Researcher: The target is a discoidin domain-containing protein from Cohaesibacter: MRLFPSSLPHIWNASRPLACLIPLLGFTMSAEAGNCDRIHYGTELVDDVTYCASSILPNSRVATYRPGNLEGWGLSKAHRAWCEGAYGSGEGEWVAMQVRPGTRIRKIMFLNGYQKSNKSYRENARARDITIETDQGARFSHRLDDRPGVQEVYLGGWHDVQTLRVYIETIYPGSRYDDLCLSGMALDFEDLRDFEYQQQ

The starting nanobody, numbered sequentially along its chain, is: EVQLQESGGGLVQAGGSLRLSCAASGSVSSMLAVGWYRQAPGKQREVVAVIGWFGLILYVDSVKGRFTISRDNAKNTVYLQMNSLKPEDTAVYYCNVEVWDDEVYEEWGKGTLVTVSS

In silico complex, binder last:
């Protein structure tokens, strides 16, 4: 397994040690090891989330576009989005999350496009039609709105998930750049806490 | 533009409690993330607690179980409830927000001093 860091701040901590053997997400062993970032949360319900992507836009002078940026703006103030690094406008690209420990979810939260500014949002491509696929074989299609802000995507009930993957099927074209970006893809931590309260 | 004002600091004995408030004024309907940071004498400013855009709440390990961050969007106010205070919690506490106004901006409060005596 790509080693899991490290004593770094919990924002994009991806090293060390342990040992560990991987969980066998198929993509981690067959995909480039450098295309994943592990974010350590250490909450009661979620230890970490590992974000992986099919490709990554090379760094600019001022930013990185790695999949760990999908955890959202509140934790990673220096980095605002994942952007794909392939030719074309991002159709066929994917991002994934691996949640440790596995959990039960009913929705995924998205920040579409490059939400650094209204300009960056419009200039880069945004996702339109997506397919969400879980490690349990569940599959969902959804059309994201072409707007900044948070969008909730419901999965038609609660699903056990250790890993899910989101495929970008179609896009809203950018006014200037071909790159597809997402600024967030995350669990709703309040929803998870509320679910656990109801089980008591 | 957003302006932040902290309040609630002061002197308290170890084991005591304080509640910090951070009132935001201006165009505050777009606060994306909110947090509390602190700076002790001679040290760098460090994160204490953050509420992220998706509702993720994170605490630095030294305050877990003792401090609680919350927000009241109707009042545009961020809170930090500090319980079981220790002398090592002595610092100037700063409110920080990420605000959307055509782009993301970071704003800081002026700080409020918390002193915990032994």
């Amino acid at each position: 397994m790509r080693l899991f860091p490290s004593s770094l701040p919990h924002i994009w901590n991806a090293s060390r040690p342990l040992a560990c053997l991987i969980p066998l997400l198929g993509f981690t062993m067959s995909a480039e090891a450098g295309n994943c970032d592990r974010i350590h949360y250490g909450t009661e319900l979620v230890d970490d989330v590992t974000y992986c992507a099919s490709s990554i836009l090379p760094n600019s002078r001022v930013a990185t576009y790695r999949p760990g940026n999908l955890e959202g703006w509140g934790l990673s103030k220096a980095h605002r989005a994942w952007c794909e690094g392939a030719y074309g406008s991002g159709e066929g690209e994917w991002v994934a999350m691996q949640v440790r420990p596995g959990t039960r979810i009913r929705k995924i939260m998205f920040l579409n496009g490059y939400q650094k500014s209204n300009k960056s949002y419009r200039e880069n491509a945004r996702a339109r039609d997506i397919t969400i696929e879980t490690d349990q074989g569940a599959r969902f299609s959804h059309r994201l709105d072409d707007r900044p802000g948070v969008q909730e995507v419901y999965l038609g009930g609660w699903h056990d998930v250790q890993t899910l993957r989101v495929y970008i099927e179609t896009i809203y074209p950018g006014s200037r750049y071909d790159d597809l970006c997402l600024s967030g893809m995350a669990l709703d931590f309040e929803d998870l806490r509320d679910f656990e309260y109801q089980q008591q | 533009e957003v302006q932040l004002q902290e309040s609630g600091g002061g002197l308290v004995q170890a084991g005591g409690s304080l509640r910090l408030s951070c009132a935001a004024s201006g165009s505050v309907s777009s606060m994306l993330a909110v947090g509390w940071y602190r700076q002790a004498p001679g040290k760098q400013r460090e994160v204490v607690a953050v509420i992220g855009w998706f509702g993720l709440i994170l605490y630095v390990d030294s305050v877990k179980g003792r401090f609680t961050i919350s927000r009241d969007n109707a009042k545009n106010t961020v809170y930090l409830q500090m319980n079981s205070l220790k002398p090592e919690d002595t610092a100037v506490y700063y409110c920080n927000v990420e605000v959307w106004d055509d782009e993301v901006y970071e704003e800081w409060g002026k700080g409020t001093l918390v002193t915990v005596s032994s």

Where do they meet?

Modeller: The binder's CDR2 loop covers a largely hydrophobic patch around target Trp73, Met109, Leu111 and Val150, while CDR3 follows target Gln115 to Asn118. All structures and outcomes here are predictions, with no binding measurements behind them.

Researcher: What does W100L do in CDR3?

Modeller: It scores far below the starting design. Binder Trp100 lies against target Trp73, Gln115 and Ser117. With leucine, no reliable placement emerges, suggesting that the broad ring helps seat the loop.

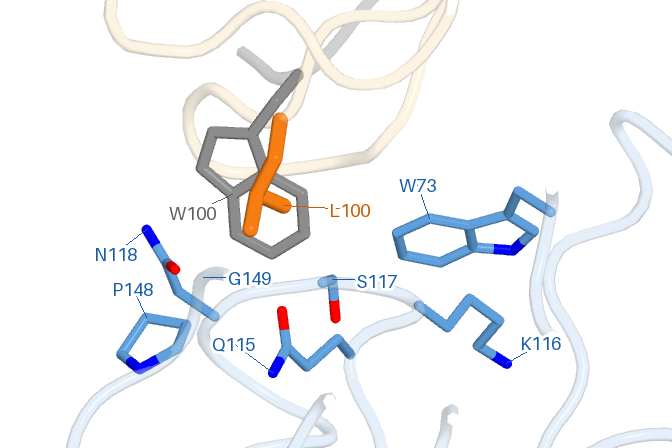
W100L is shown near target Trp73, Gln115 and Ser117, with the old side chain gray, the new one orange and target residues blue. Dashes in these pictures mark polar contacts in a single prediction; some don't hold up in repeat predictions, and the text doesn't count them.

Researcher: And V104I?

Modeller: It scores about level, so valine stays. Contact with target Trp73 disappears, but the backbone hydrogen bond to target Lys116 survives and may matter more.

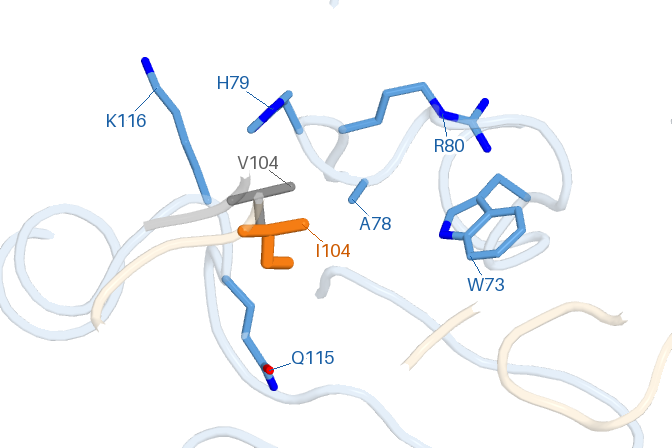
V104I is shown with target Trp73 and Lys116.

Researcher: What about A33N in CDR1?

Modeller: It is favored by the calculation and becomes the parent for subsequent variants. Alanine only grazes target Gly74, whereas asparagine meets target Trp73 and hydrogen-bonds to the Gly72 backbone, plausibly supplying a polar anchor. The binder shifts, and its Trp53 leaves target Trp73 to bond with the Glu71 backbone.

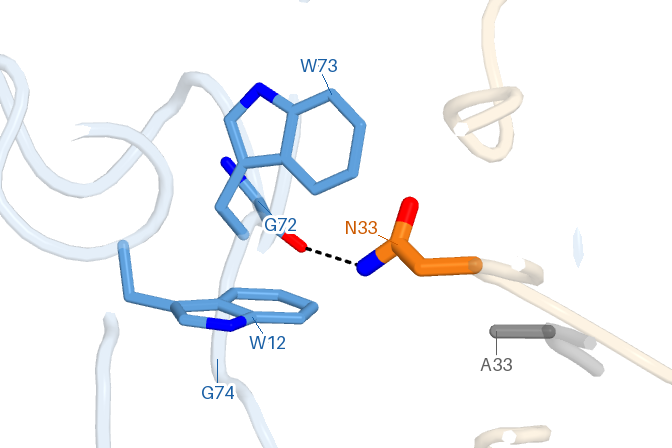
A33N is shown with target Gly72, Trp73 and Gly74.

Researcher: How do S30E, V34A and I57T fare together?

Modeller: They score above the parent, and all are carried forward. Unlike serine, binder Glu30 touches target Val150 and hydrogen-bonds to its backbone. Binder position 34 makes no lasting contact either way, and Thr57 loosens the contact with target Arg193. The longer reach of Glu30 may explain the gain, but no replacement is isolated.

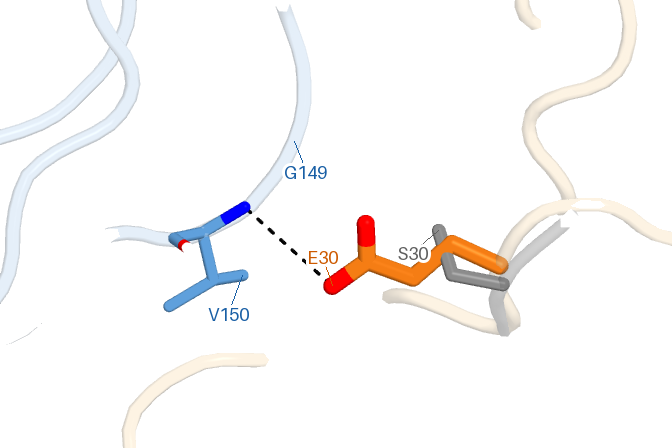
S30E is shown with target Gly149 and Val150.

Researcher: And E30Q, W53V and E106Q?

Modeller: That variant is computed to be unfavorable. In the parent, binder Trp53 now fills a pocket lined by target Met109, Phe110, Leu111, Val150 and Gly184 to Ala186. Valine hardly reaches it, and binder Phe54 moves in. The glutamines lose the bond to target Val150 and the salt bridge to target Lys77. Any of these losses could contribute.

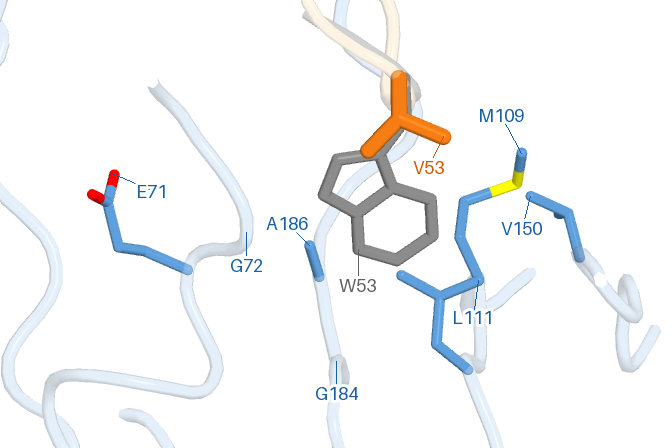
W53V is shown with target Met109, Leu111 and Val150.

Researcher: What happens with F54I, L58F and D102L?

Modeller: They are strongly disfavored by the calculation. Binder Ile54 loses phenylalanine's contact and backbone bond with target Phe189. Leu102 keeps the backbone bond to target Asn118 but lacks aspartate's additional hydrogen bond. Phe58 gains target Leu75, yet the binder shifts and its Glu30 and Asn33 lose their hydrogen bonds, so the damage appears widespread.

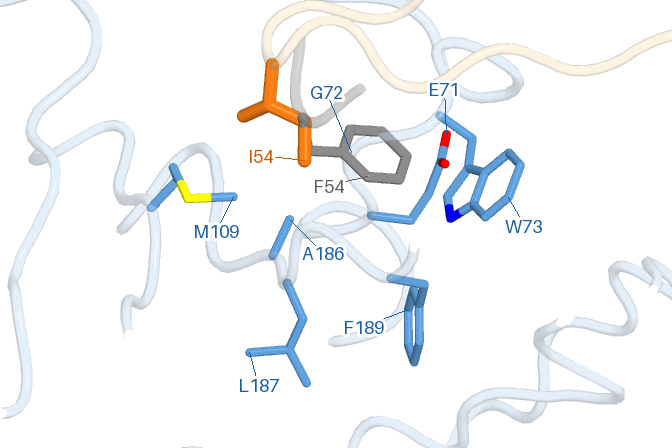
F54I is shown with target Glu71, Ala186 and Phe189.

Researcher: And N33A, L56I and E98V?

Modeller: The variant scores far below the parent. Binder Ala33 gives up the bond to target Gly72, and Ile56 trades target Tyr41 and Phe189 for Trp73 as the binder moves. Val98 still touches target Leu75 but loses glutamate's hydrogen bonds to Leu75 and Ser76, a loop that seems to prefer a polar partner.

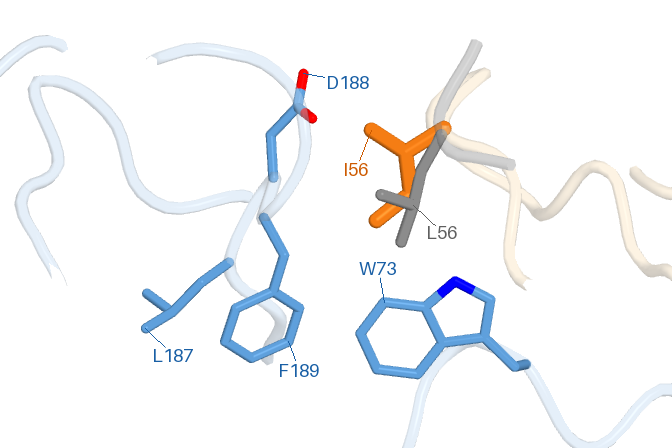
L56I is shown near target Trp73 and Phe189, with the old binder laid onto the new pose.

Researcher: What does E103A do?

Modeller: It is computed to be roughly neutral, and glutamate stays. Either residue rests against target Ser117, so the charge appears dispensable.

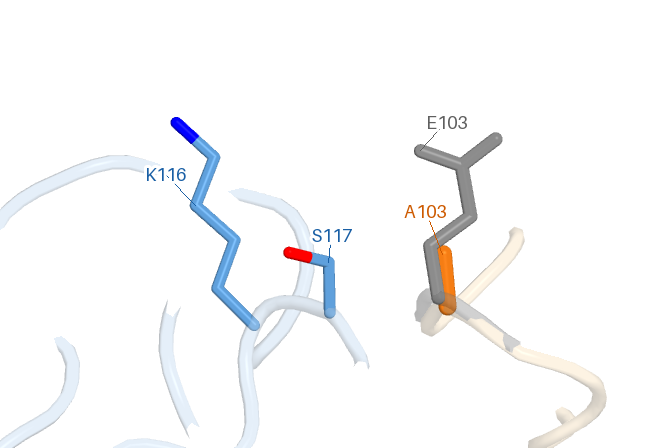
E103A is shown with target Lys116 and Ser117.

Researcher: How about G52S with F54R?

Modeller: The pair is disfavored by the calculation. Binder Ser52 sits more closely against target Trp73. Arg54 keeps the backbone bond to target Phe189, adding a hydrogen bond to Tyr41 and a salt bridge to Glu71. These gains don't explain the result, though the binder's shift or a charge beside hydrophobic residues might.

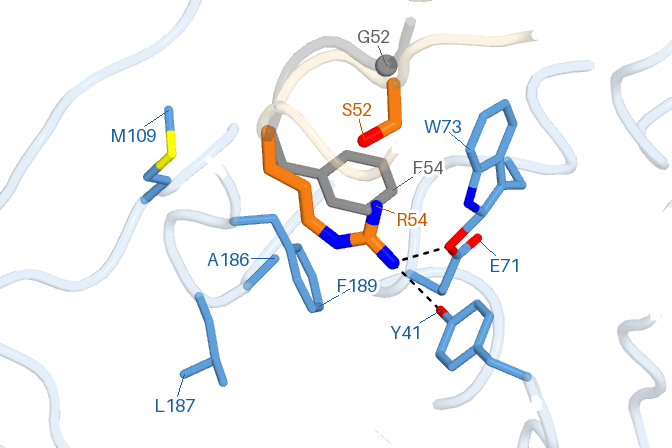
F54R and G52S are shown with target Tyr41, Glu71, Trp73 and Phe189.

Researcher: And W53F alone?

Modeller: It scores below the parent. Phenylalanine touches target Trp73 and Val150 and forms a backbone bond with the former, but loses most of the pocket and the bond to target Glu71. The binder shifts, breaking the existing bonds of its Glu30 and Asn33. Tryptophan's size and ring NH probably both matter.

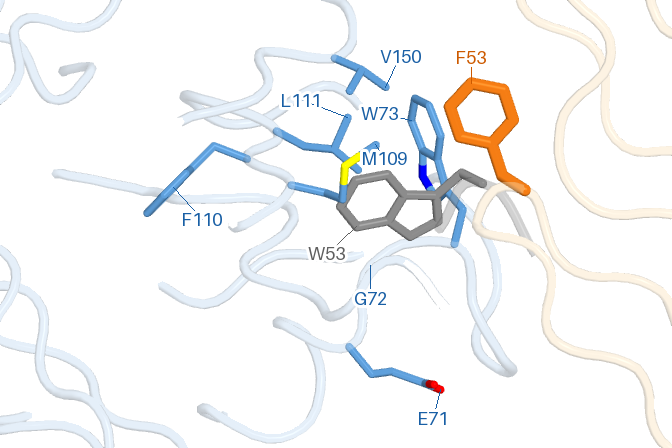
W53F is shown with target Glu71, Trp73, Leu111 and Val150.

Researcher: What about G55T, E98L and Y105L?

Modeller: They are computed to be highly unfavorable. Binder Thr55 exchanges a bond to target Arg193 for one to Asp188, and Leu105 loses only a glancing contact. Leu98 cannot make glutamate's hydrogen bonds to target Leu75 and Ser76. That echoes E98V, though neither replacement is tested alone.

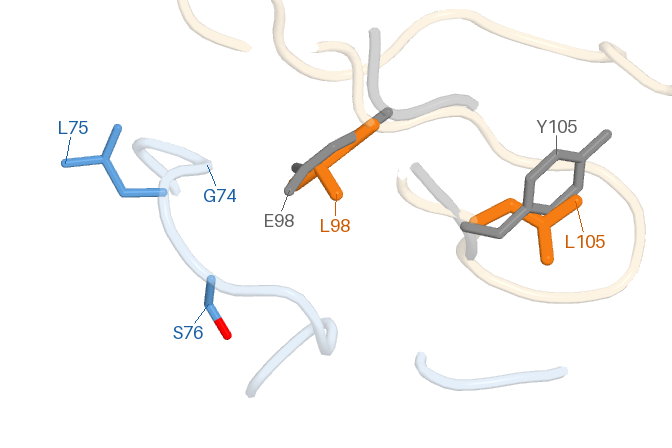
E98L and Y105L are shown with target Gly74, Leu75 and Ser76.

Researcher: And G52L with D102Q?

Modeller: This variant scores above the parent and takes its place. Binder Leu52 settles against target Trp73, which glycine only brushes, while Gln102 keeps just the backbone bond to target Asn118. Binder Leu58 also reaches target Trp73, and Leu56 gains target Val46. Better hydrophobic enclosure of that tryptophan is a plausible cause, but the replacements' effects can't be separated.

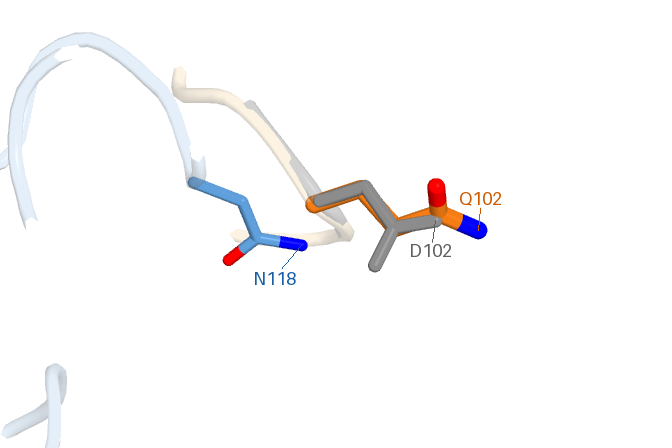
D102Q is shown with target Asn118.

Researcher: What do L32F and T57F do?

Modeller: They are disfavored by the calculation. Binder Phe32 makes fuller contact with target Leu75, Leu111 and Val150, while position 57 skims target Thr43 instead of Arg193. However, binder Leu58 loses target Trp73 and binder Trp100 loses target Asn118, so the added bulk may disturb the fit elsewhere.

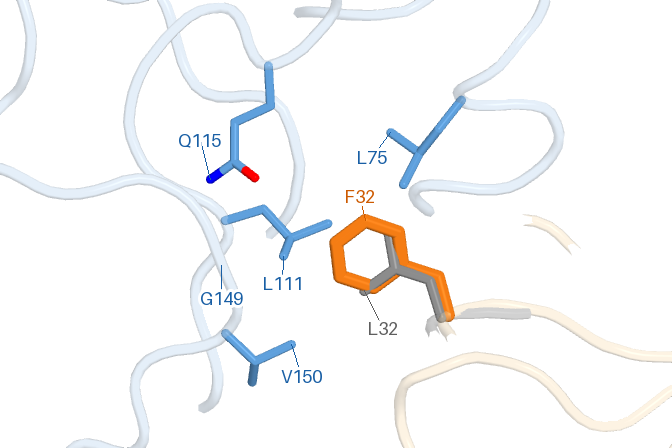
L32F is shown with target Leu75, Leu111 and Val150.

Researcher: And F54I, L56W and V104W?

Modeller: They score far below the parent. Binder Ile54 again loses the backbone bond to target Phe189, and Trp104 loses that to target Lys116, bonding to Gln115 instead. Trp56 keeps leucine's partners and adds target Glu190. The binder shifts, and the new contacts apparently cannot make up for the lost backbone pairing.

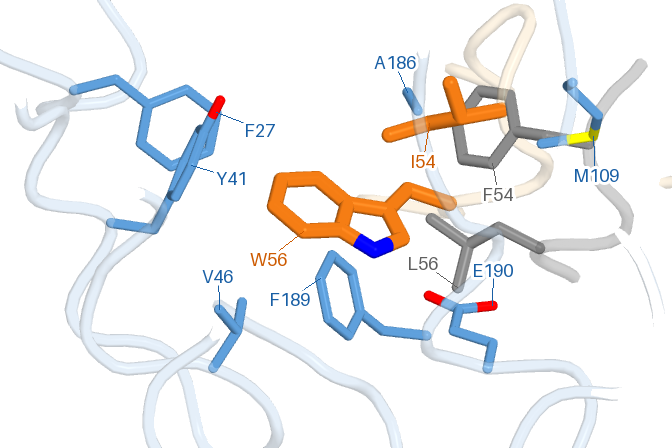
F54I and L56W are shown with target Tyr41, Val46, Ala186 and Phe189.

Researcher: What about F54Y?

Modeller: It is computed to be unfavorable. Tyrosine retains phenylalanine's contacts and adds hydrogen bonds to target Tyr41 and Glu71. Meanwhile, binder Asn33, Glu98 and Trp100 lose packing against target Trp73, Gly74 and Asn118, respectively. As with arginine, extra polar bonds here may cost more in overall fit than they return.

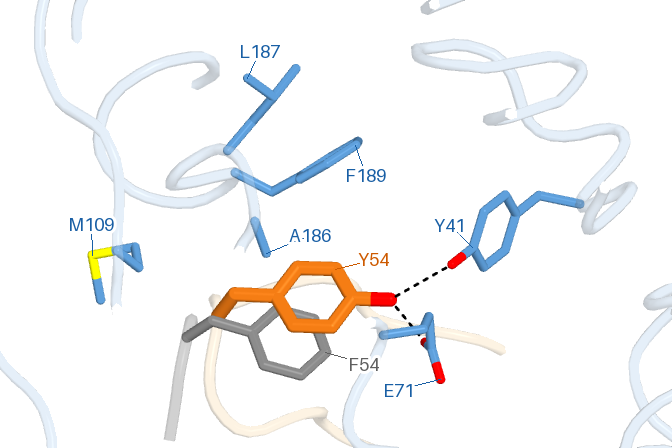
F54Y is shown with target Tyr41, Glu71 and Phe189.

Researcher: Which design comes out best overall?

Modeller: The one carrying S30E, A33N, V34A, G52L, I57T and D102Q, which scores far above the start and has a confidently predicted interface: EVQLQESGGGLVQAGGSLRLSCAASGSVSEMLNAGWYRQAPGKQREVVAVILWFGLTLYVDSVKGRFTISRDNAKNTVYLQMNSLKPEDTAVYYCNVEVWDQEVYEEWGKGTLVTVSS

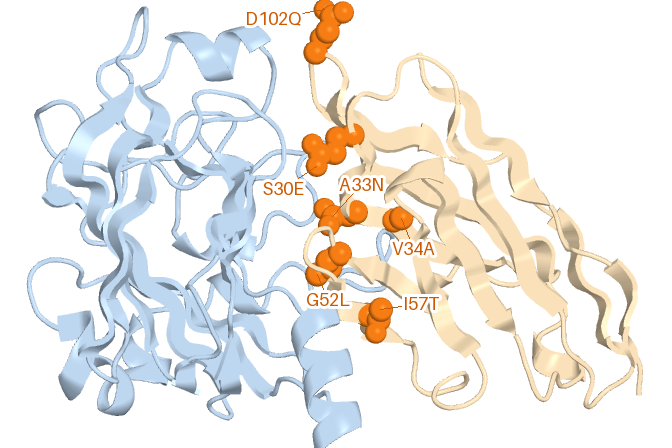
The final complex is shown with the target pale blue, the binder pale orange and side chains that differ from the start as orange spheres.

Researcher: What does this target want from a binder?

Modeller: In CDR2, the predictions favor tryptophan at 53 to fill the hydrophobic pocket, phenylalanine at 54 beside target Phe189, and leucines at 52, 56 and 58 around target Trp73 and Tyr41. In CDR3, they favor a broad ring at 100 and backbone pairing from 102 and 104, while 103 tolerates alanine. Binder Asn33, Glu30, Glu98 and Glu106 supply polar anchors, though only Asn33 is supported by a lone replacement.

They argue against shrinking binder Trp53 or Trp100 and adding polarity at 54. Less certainly, since these changes come in combinations, they also disfavor isoleucine at 54, hydrophobic residues at 98 and extra aromatic bulk around the interface.